Designing a minibinder against a HIT domain protein

A lysine stands out at the binding site of the target, a HIT domain-containing protein from Bacteria candidate phyla. It meets the starting 71-residue minibinder through hydrogen bonds, packing and a salt bridge. All structures and binding effects here are computed, not measured, and may be mistaken.

Target sequence: MGCLFCKIVEKRLPAEIVFEDEFFLVFKDIHPRAPIHYLIIPKDHIESIASDNSEEIVKDLIKVAKKIVVGQGIDGYKLVFNVGEKQNVPHMHMHFLAGGSSE

Starting binder: QSYEDYNFKTKGIPSYADKDDPYYANWLELPSKKDGKFAVFKGTYYEGKETYEFLIESDDIDDIVKVLKSQ

That lysine, K78, lies on a target strand that pairs with the binder's first strand, flanked by a binder loop and helix. Every substitution is made in the binder, on the working design, meaning the best so far.

1. Problem: Loop residue S15 hydrogen-bonds to target K78, and helix residue I61 rests against target K59 and I62. What does S15M+I61Q do? Solution: Predicted affinity falls sharply, and the variant cannot be placed reliably. Losing a hydroxyl or making a hydrophobic contact polar could each be responsible.

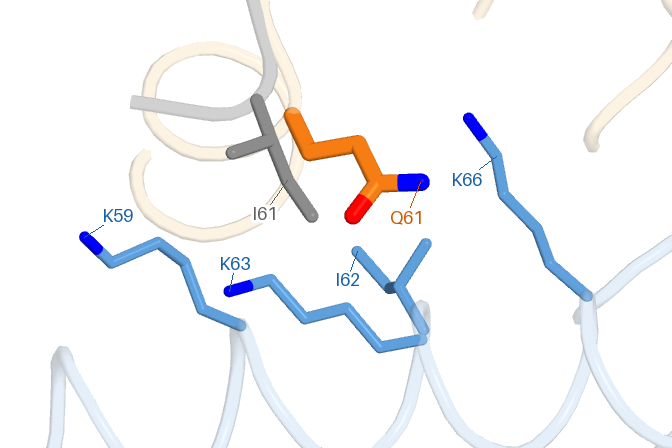
I61Q overlaid on the earlier pose near target K59 and I62, with the old side chain gray, the new one orange and target residues blue. Dashes in these pictures mark polar contacts in a single prediction; the description keeps to bonds found in a majority of the models.

2. Problem: Loop residue T10 touches target Y77 and K78, while helix residue V65 meets target E55, V58 and K59. How does T10I+V65I fare? Solution: Predicted affinity holds about level, and the working design stays. I10 also reaches target L97 and A98, and I65 keeps the same partners. Packing lost at binder K9 and A25 may offset the gain.

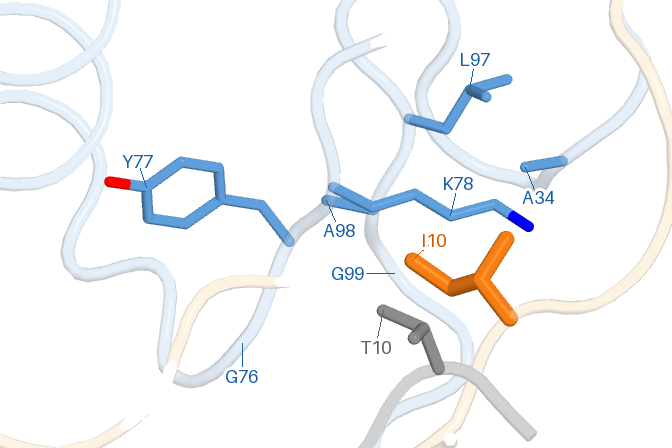
T10I beside target Y77, K78, L97 and A98.

3. Problem: F38, on the second strand, lies against target I62, K66 and Y77. Helix residue K69 hydrogen-bonds to target I49, S51 and S54. What follows from F38E+K69R? Solution: The predicted effect is strongly negative, with no dependable pose. A charge replacing the ring on a largely nonpolar patch is a plausible cause, though arginine may contribute.

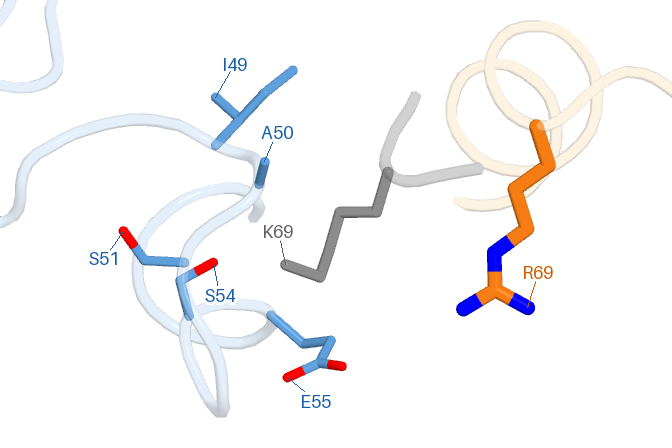
K69R overlaid on the earlier pose near target I49, S51 and S54.

4. Problem: Loop residue A17 grazes target R33, and helix residue S70 has no lasting contact. What comes of A17T+S70A? Solution: Predicted affinity rises, and this becomes the working design. T17 hydrogen-bonds to target N82 and H95, while A70 stays unengaged. The new hydroxyl is the likelier cause, although it is not tested alone.

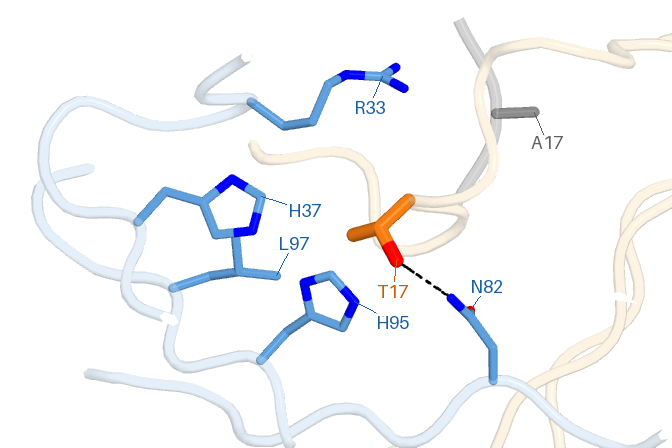
A17T near target R33, N82 and H95, with the old binder overlaid on the new pose.

5. Problem: On the first strand, Y24 brushes target K86, while L28 pairs with the backbone of target F81 and touches V83. What happens with Y24W+L28S? Solution: Predicted affinity falls steeply, and no trustworthy pose emerges. Serine may strip nonpolar cover from the paired strands, or tryptophan may fit poorly.

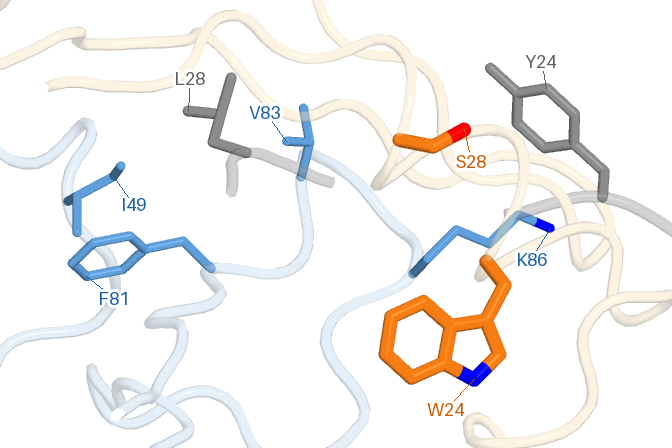
Y24W+L28S overlaid on the earlier pose near target F81, V83 and K86.

6. Problem: T10 contacts target Y77 and K78, and first-strand W27 covers target V80. What is the effect of T10D+W27S? Solution: The predicted effect is negative. D10 loses steady contact, and S27 only skims the target strand. Lost packing at either position probably outweighs the contacts gained elsewhere.

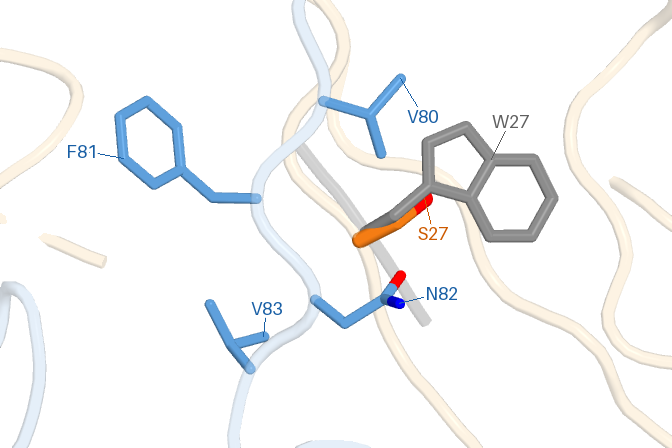
W27S beside target V80, F81, N82 and V83.

7. Problem: Loop residue D18 lightly touches target K86 and N88, and loop residue K34 has no steady partner in this design. Does D18E+K34R matter? Solution: Predicted affinity hardly moves, and the variant is not kept. Neither new side chain engages the target and both keep their charge, which may explain the tie.

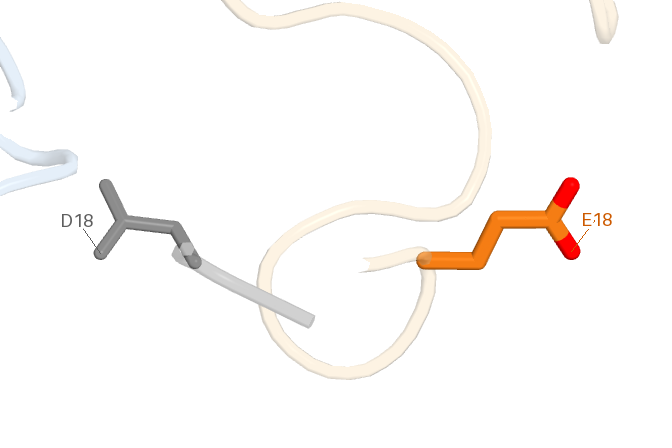
D18E with the old binder overlaid on the new pose and no target residue near enough to draw.

8. Problem: T17 hydrogen-bonds to target N82 and H95, and L28 adjoins target F81 and V83. Where does T17E+L28F lead? Solution: The predicted effect is roughly neutral, so the working design stands. E17 trades those bonds for a backbone bond to target N88, while F28 adds packing against target F81. Gains and losses may cancel.

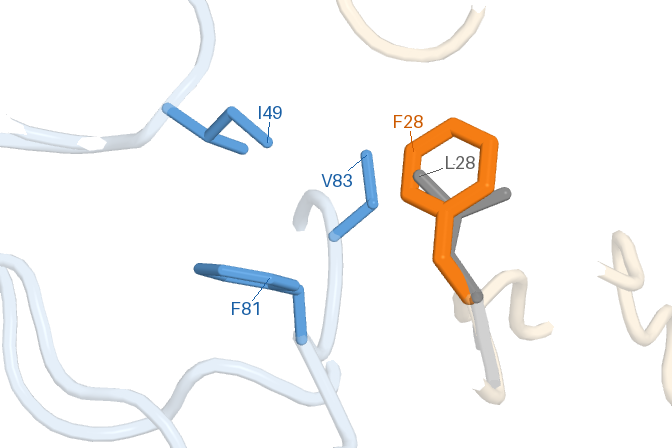
L28F beside target I49, F81 and V83.

9. Problem: L28 leans on target V83, and K69 bonds to target I49, S51 and S54. What about L28F+K69F? Solution: Predicted affinity is essentially unchanged, and neither substitution is kept. F28 retains leucine's contacts, and F69 lies against target I49, S54, E55 and V58. Ring packing may compensate for the lost hydrogen bonds.

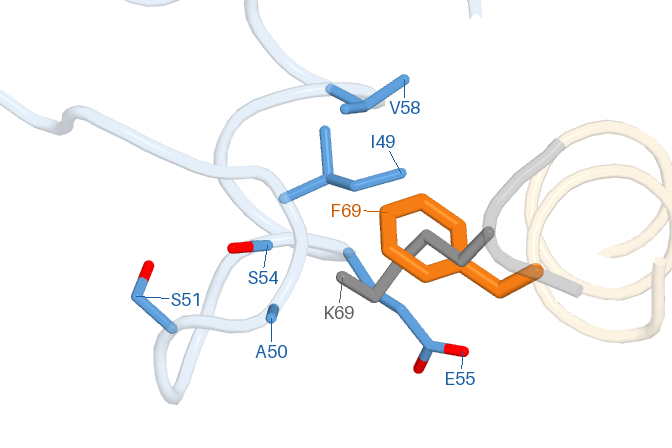
K69F beside target I49, S54, E55 and V58.

10. Problem: On the first strand, N26 pairs with the backbone of target V83, and P31 grazes target Y77 and K78. How does N26I+P31L compare? Solution: The predicted effect is positive, making this the working design. I26 keeps the pairing and adds packing against target V83, while L31 settles against target K78. Extra nonpolar contact probably helps, as might removing a proline from a strand, but the credit cannot be divided.

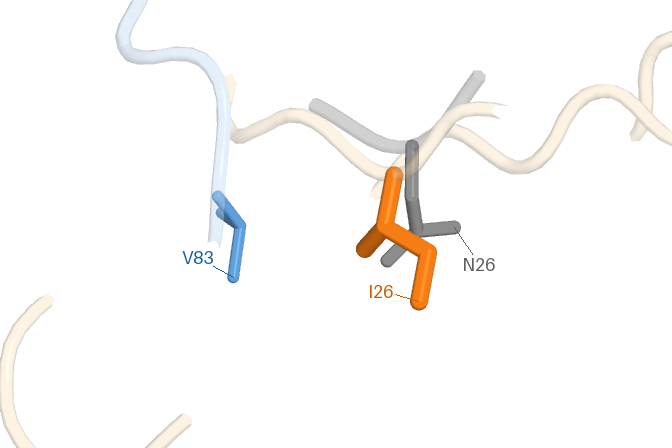
N26I beside target V83.

11. Problem: In the binder's helix, I64 brushes target I62, and binder K66 has no stable contact. What does I64E+K66Y bring? Solution: Predicted affinity falls. Neither new residue holds the target, and binder T17 and D18 lose contacts with target R33 and N88 respectively. The local contacts do not explain this well.

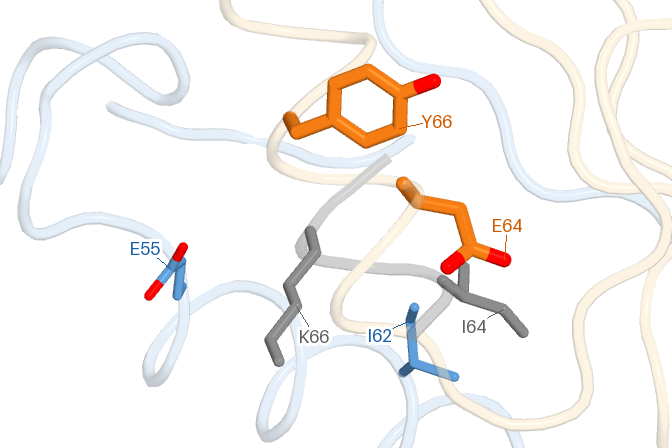
I64E+K66Y with target E55 and I62.

12. Problem: S15 hydrogen-bonds to target K78, and L28 meets target F81 and V83. What results from S15E+L28F? Solution: The predicted effect is negative. E15 bonds instead to target N82, H93 and H95, and F28 adds packing with target F81, but binder K9, T10 and I13 lose contacts. The loop appears to rearrange at a net cost.

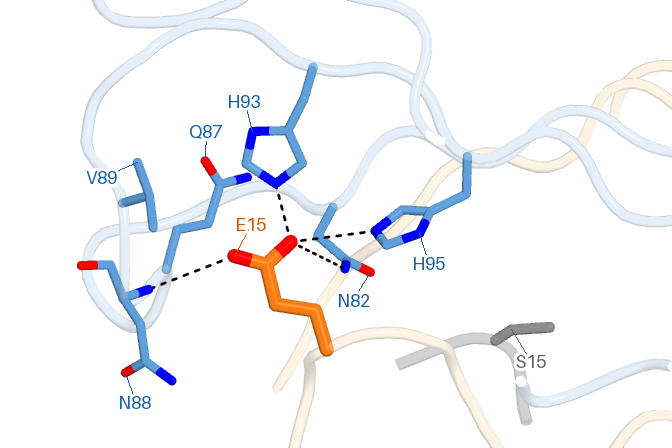
S15E near target N82, H93 and H95, with the old binder overlaid on the new pose.

13. Problem: L28 sits against target V83, and L31 against target K78. How does the strand take L28M+L31F? Solution: Predicted affinity falls. Both positions keep their partners, but the salt bridge from binder K9 to target D75 disappears, along with some loop packing. The cost may be indirect.

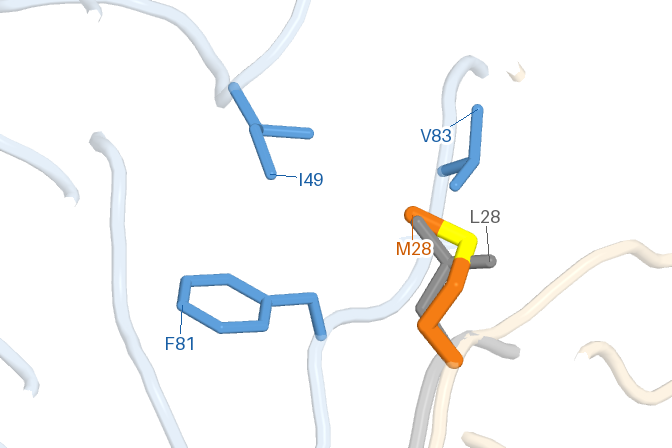
L28M beside target I49, F81 and V83.

14. Problem: T17 now contacts target R33, H37 and H95, and D18 hydrogen-bonds to target N82, N88 and H95. What does T17Q+D18E do? Solution: Predicted affinity stays about the same, and the working design remains. Q17 keeps only target R33, and E18 has no steady partner. Perhaps these polar contacts gain little over bonding to water.

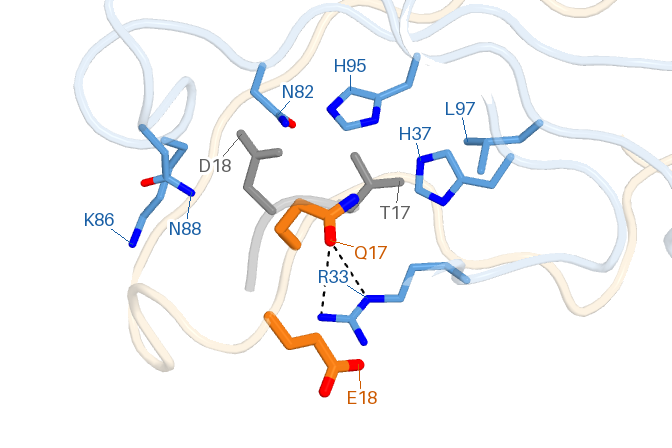
T17Q+D18E near target R33, N82, N88 and H95.

15. Problem: D18 bonds to target N82, N88 and H95, and K69 to target I49, S51 and S54. How does D18H+K69W fare? Solution: A fall in predicted affinity follows. H18 merely brushes target K86, and W69 rests on target I49, S54 and E55 without hydrogen bonds. Both positions have shed bonds before without evident cost, so ring shape or the lost salt bridge to target D75 may matter more.

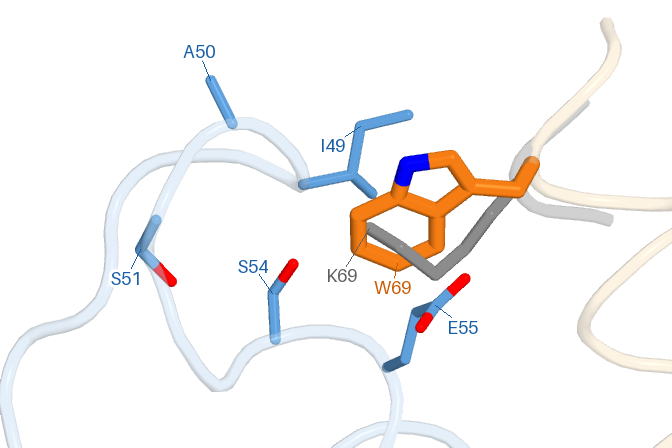
K69W beside target I49, S54 and E55.

16. Problem: Loop residue Y16 skims target N82, and F38 nestles among target I62, K66, Y77 and L79. What follows from Y16E+F38R? Solution: The predicted effect is severely negative, and the pose is uncertain. As in variant 3, a charge replaces F38, suggesting that this patch favors a hydrophobic group, though neither variant isolates it.

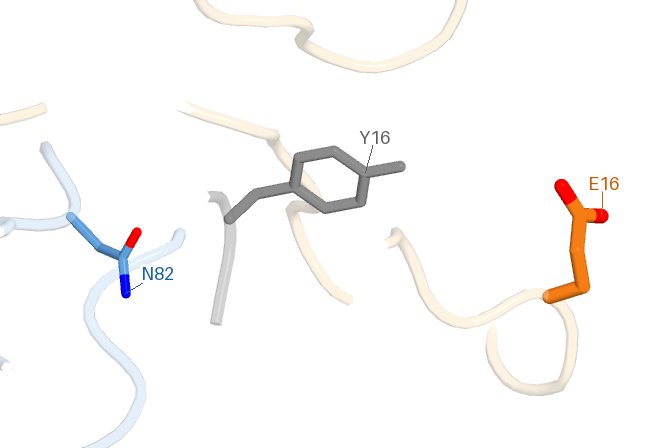
Y16E overlaid on the earlier pose near target N82.

17. Problem: Loop residue P14 touches target R33, and first-strand S32 bonds to the backbone of target Y77 through both backbone and hydroxyl. What comes of P14V+S32N? Solution: Predicted affinity falls. V14 additionally reaches target V80, H95 and L97, but N32 lacks the side-chain bond, and binder K9, T10 and I13 lose contacts. Proline's rigidity or serine's short hydroxyl may be missed.

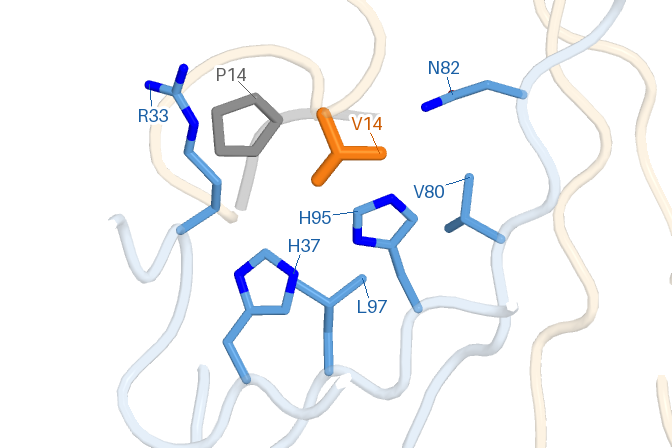
P14V near target R33, V80, H95 and L97, with the old binder overlaid on the new pose.

18. Problem: The backbone of loop residue K19 bonds to target R33, and L28 contacts target F81 and V83. What happens with K19E+L28F? Solution: The predicted effect is negative. The pose shifts, E19 only grazes target N88, and loop contacts are reshuffled, while F28 adds packing with target F81. Since L28F also appears in neutral variants, the charge reversal is the likelier cause.

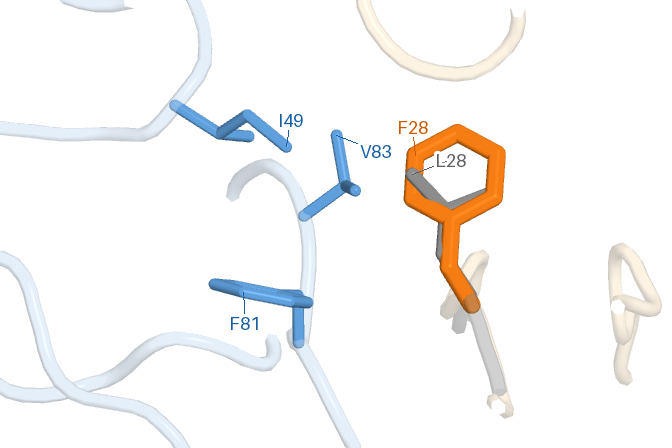
L28F near target I49, F81 and V83.

The best design is variant 10, which carries A17T+N26I+P31L+S70A. Its predicted affinity is far above that of the start, and its interface is modelled with confidence.

Final binder: QSYEDYNFKTKGIPSYTDKDDPYYAIWLELLSKKDGKFAVFKGTYYEGKETYEFLIESDDIDDIVKVLKAQ

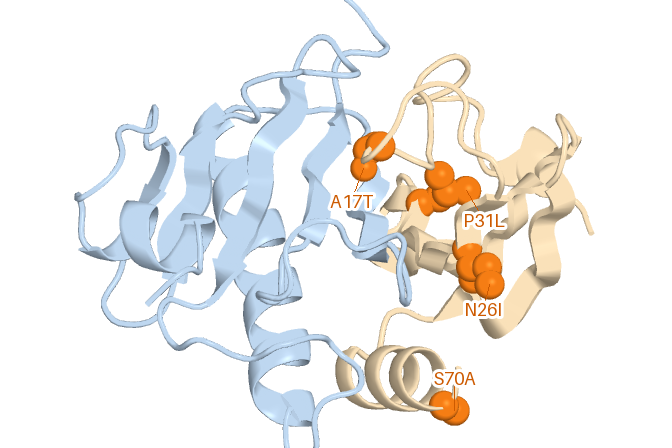
The final complex, with the target pale blue, the binder pale orange and side chains that differ from the start as orange spheres.

The predictions favor a binder strand whose positions 26, 28, 30 and 32 pair with target V83, F81, L79 and Y77. Hydrophobic side chains line it at I26, W27, L28, L30 and L31, followed by a small hydroxyl at S32. Binder F38, I61 and V65 cover the neighboring target helix. Target K78 is surrounded by packing from binder T10, I13 and L31, a hydroxyl from S15 and a negative charge from E29.

Threonine suits binder position 17, although the polar contacts at 17 and 18 appear replaceable. Judging from paired substitutions, the predictions disfavor charge at binder position 38 and polar replacements at 27, 28 or 61. They also disfavor changes that pull binder K9, T10 and I13 together away from their partners, even when new contacts form elsewhere.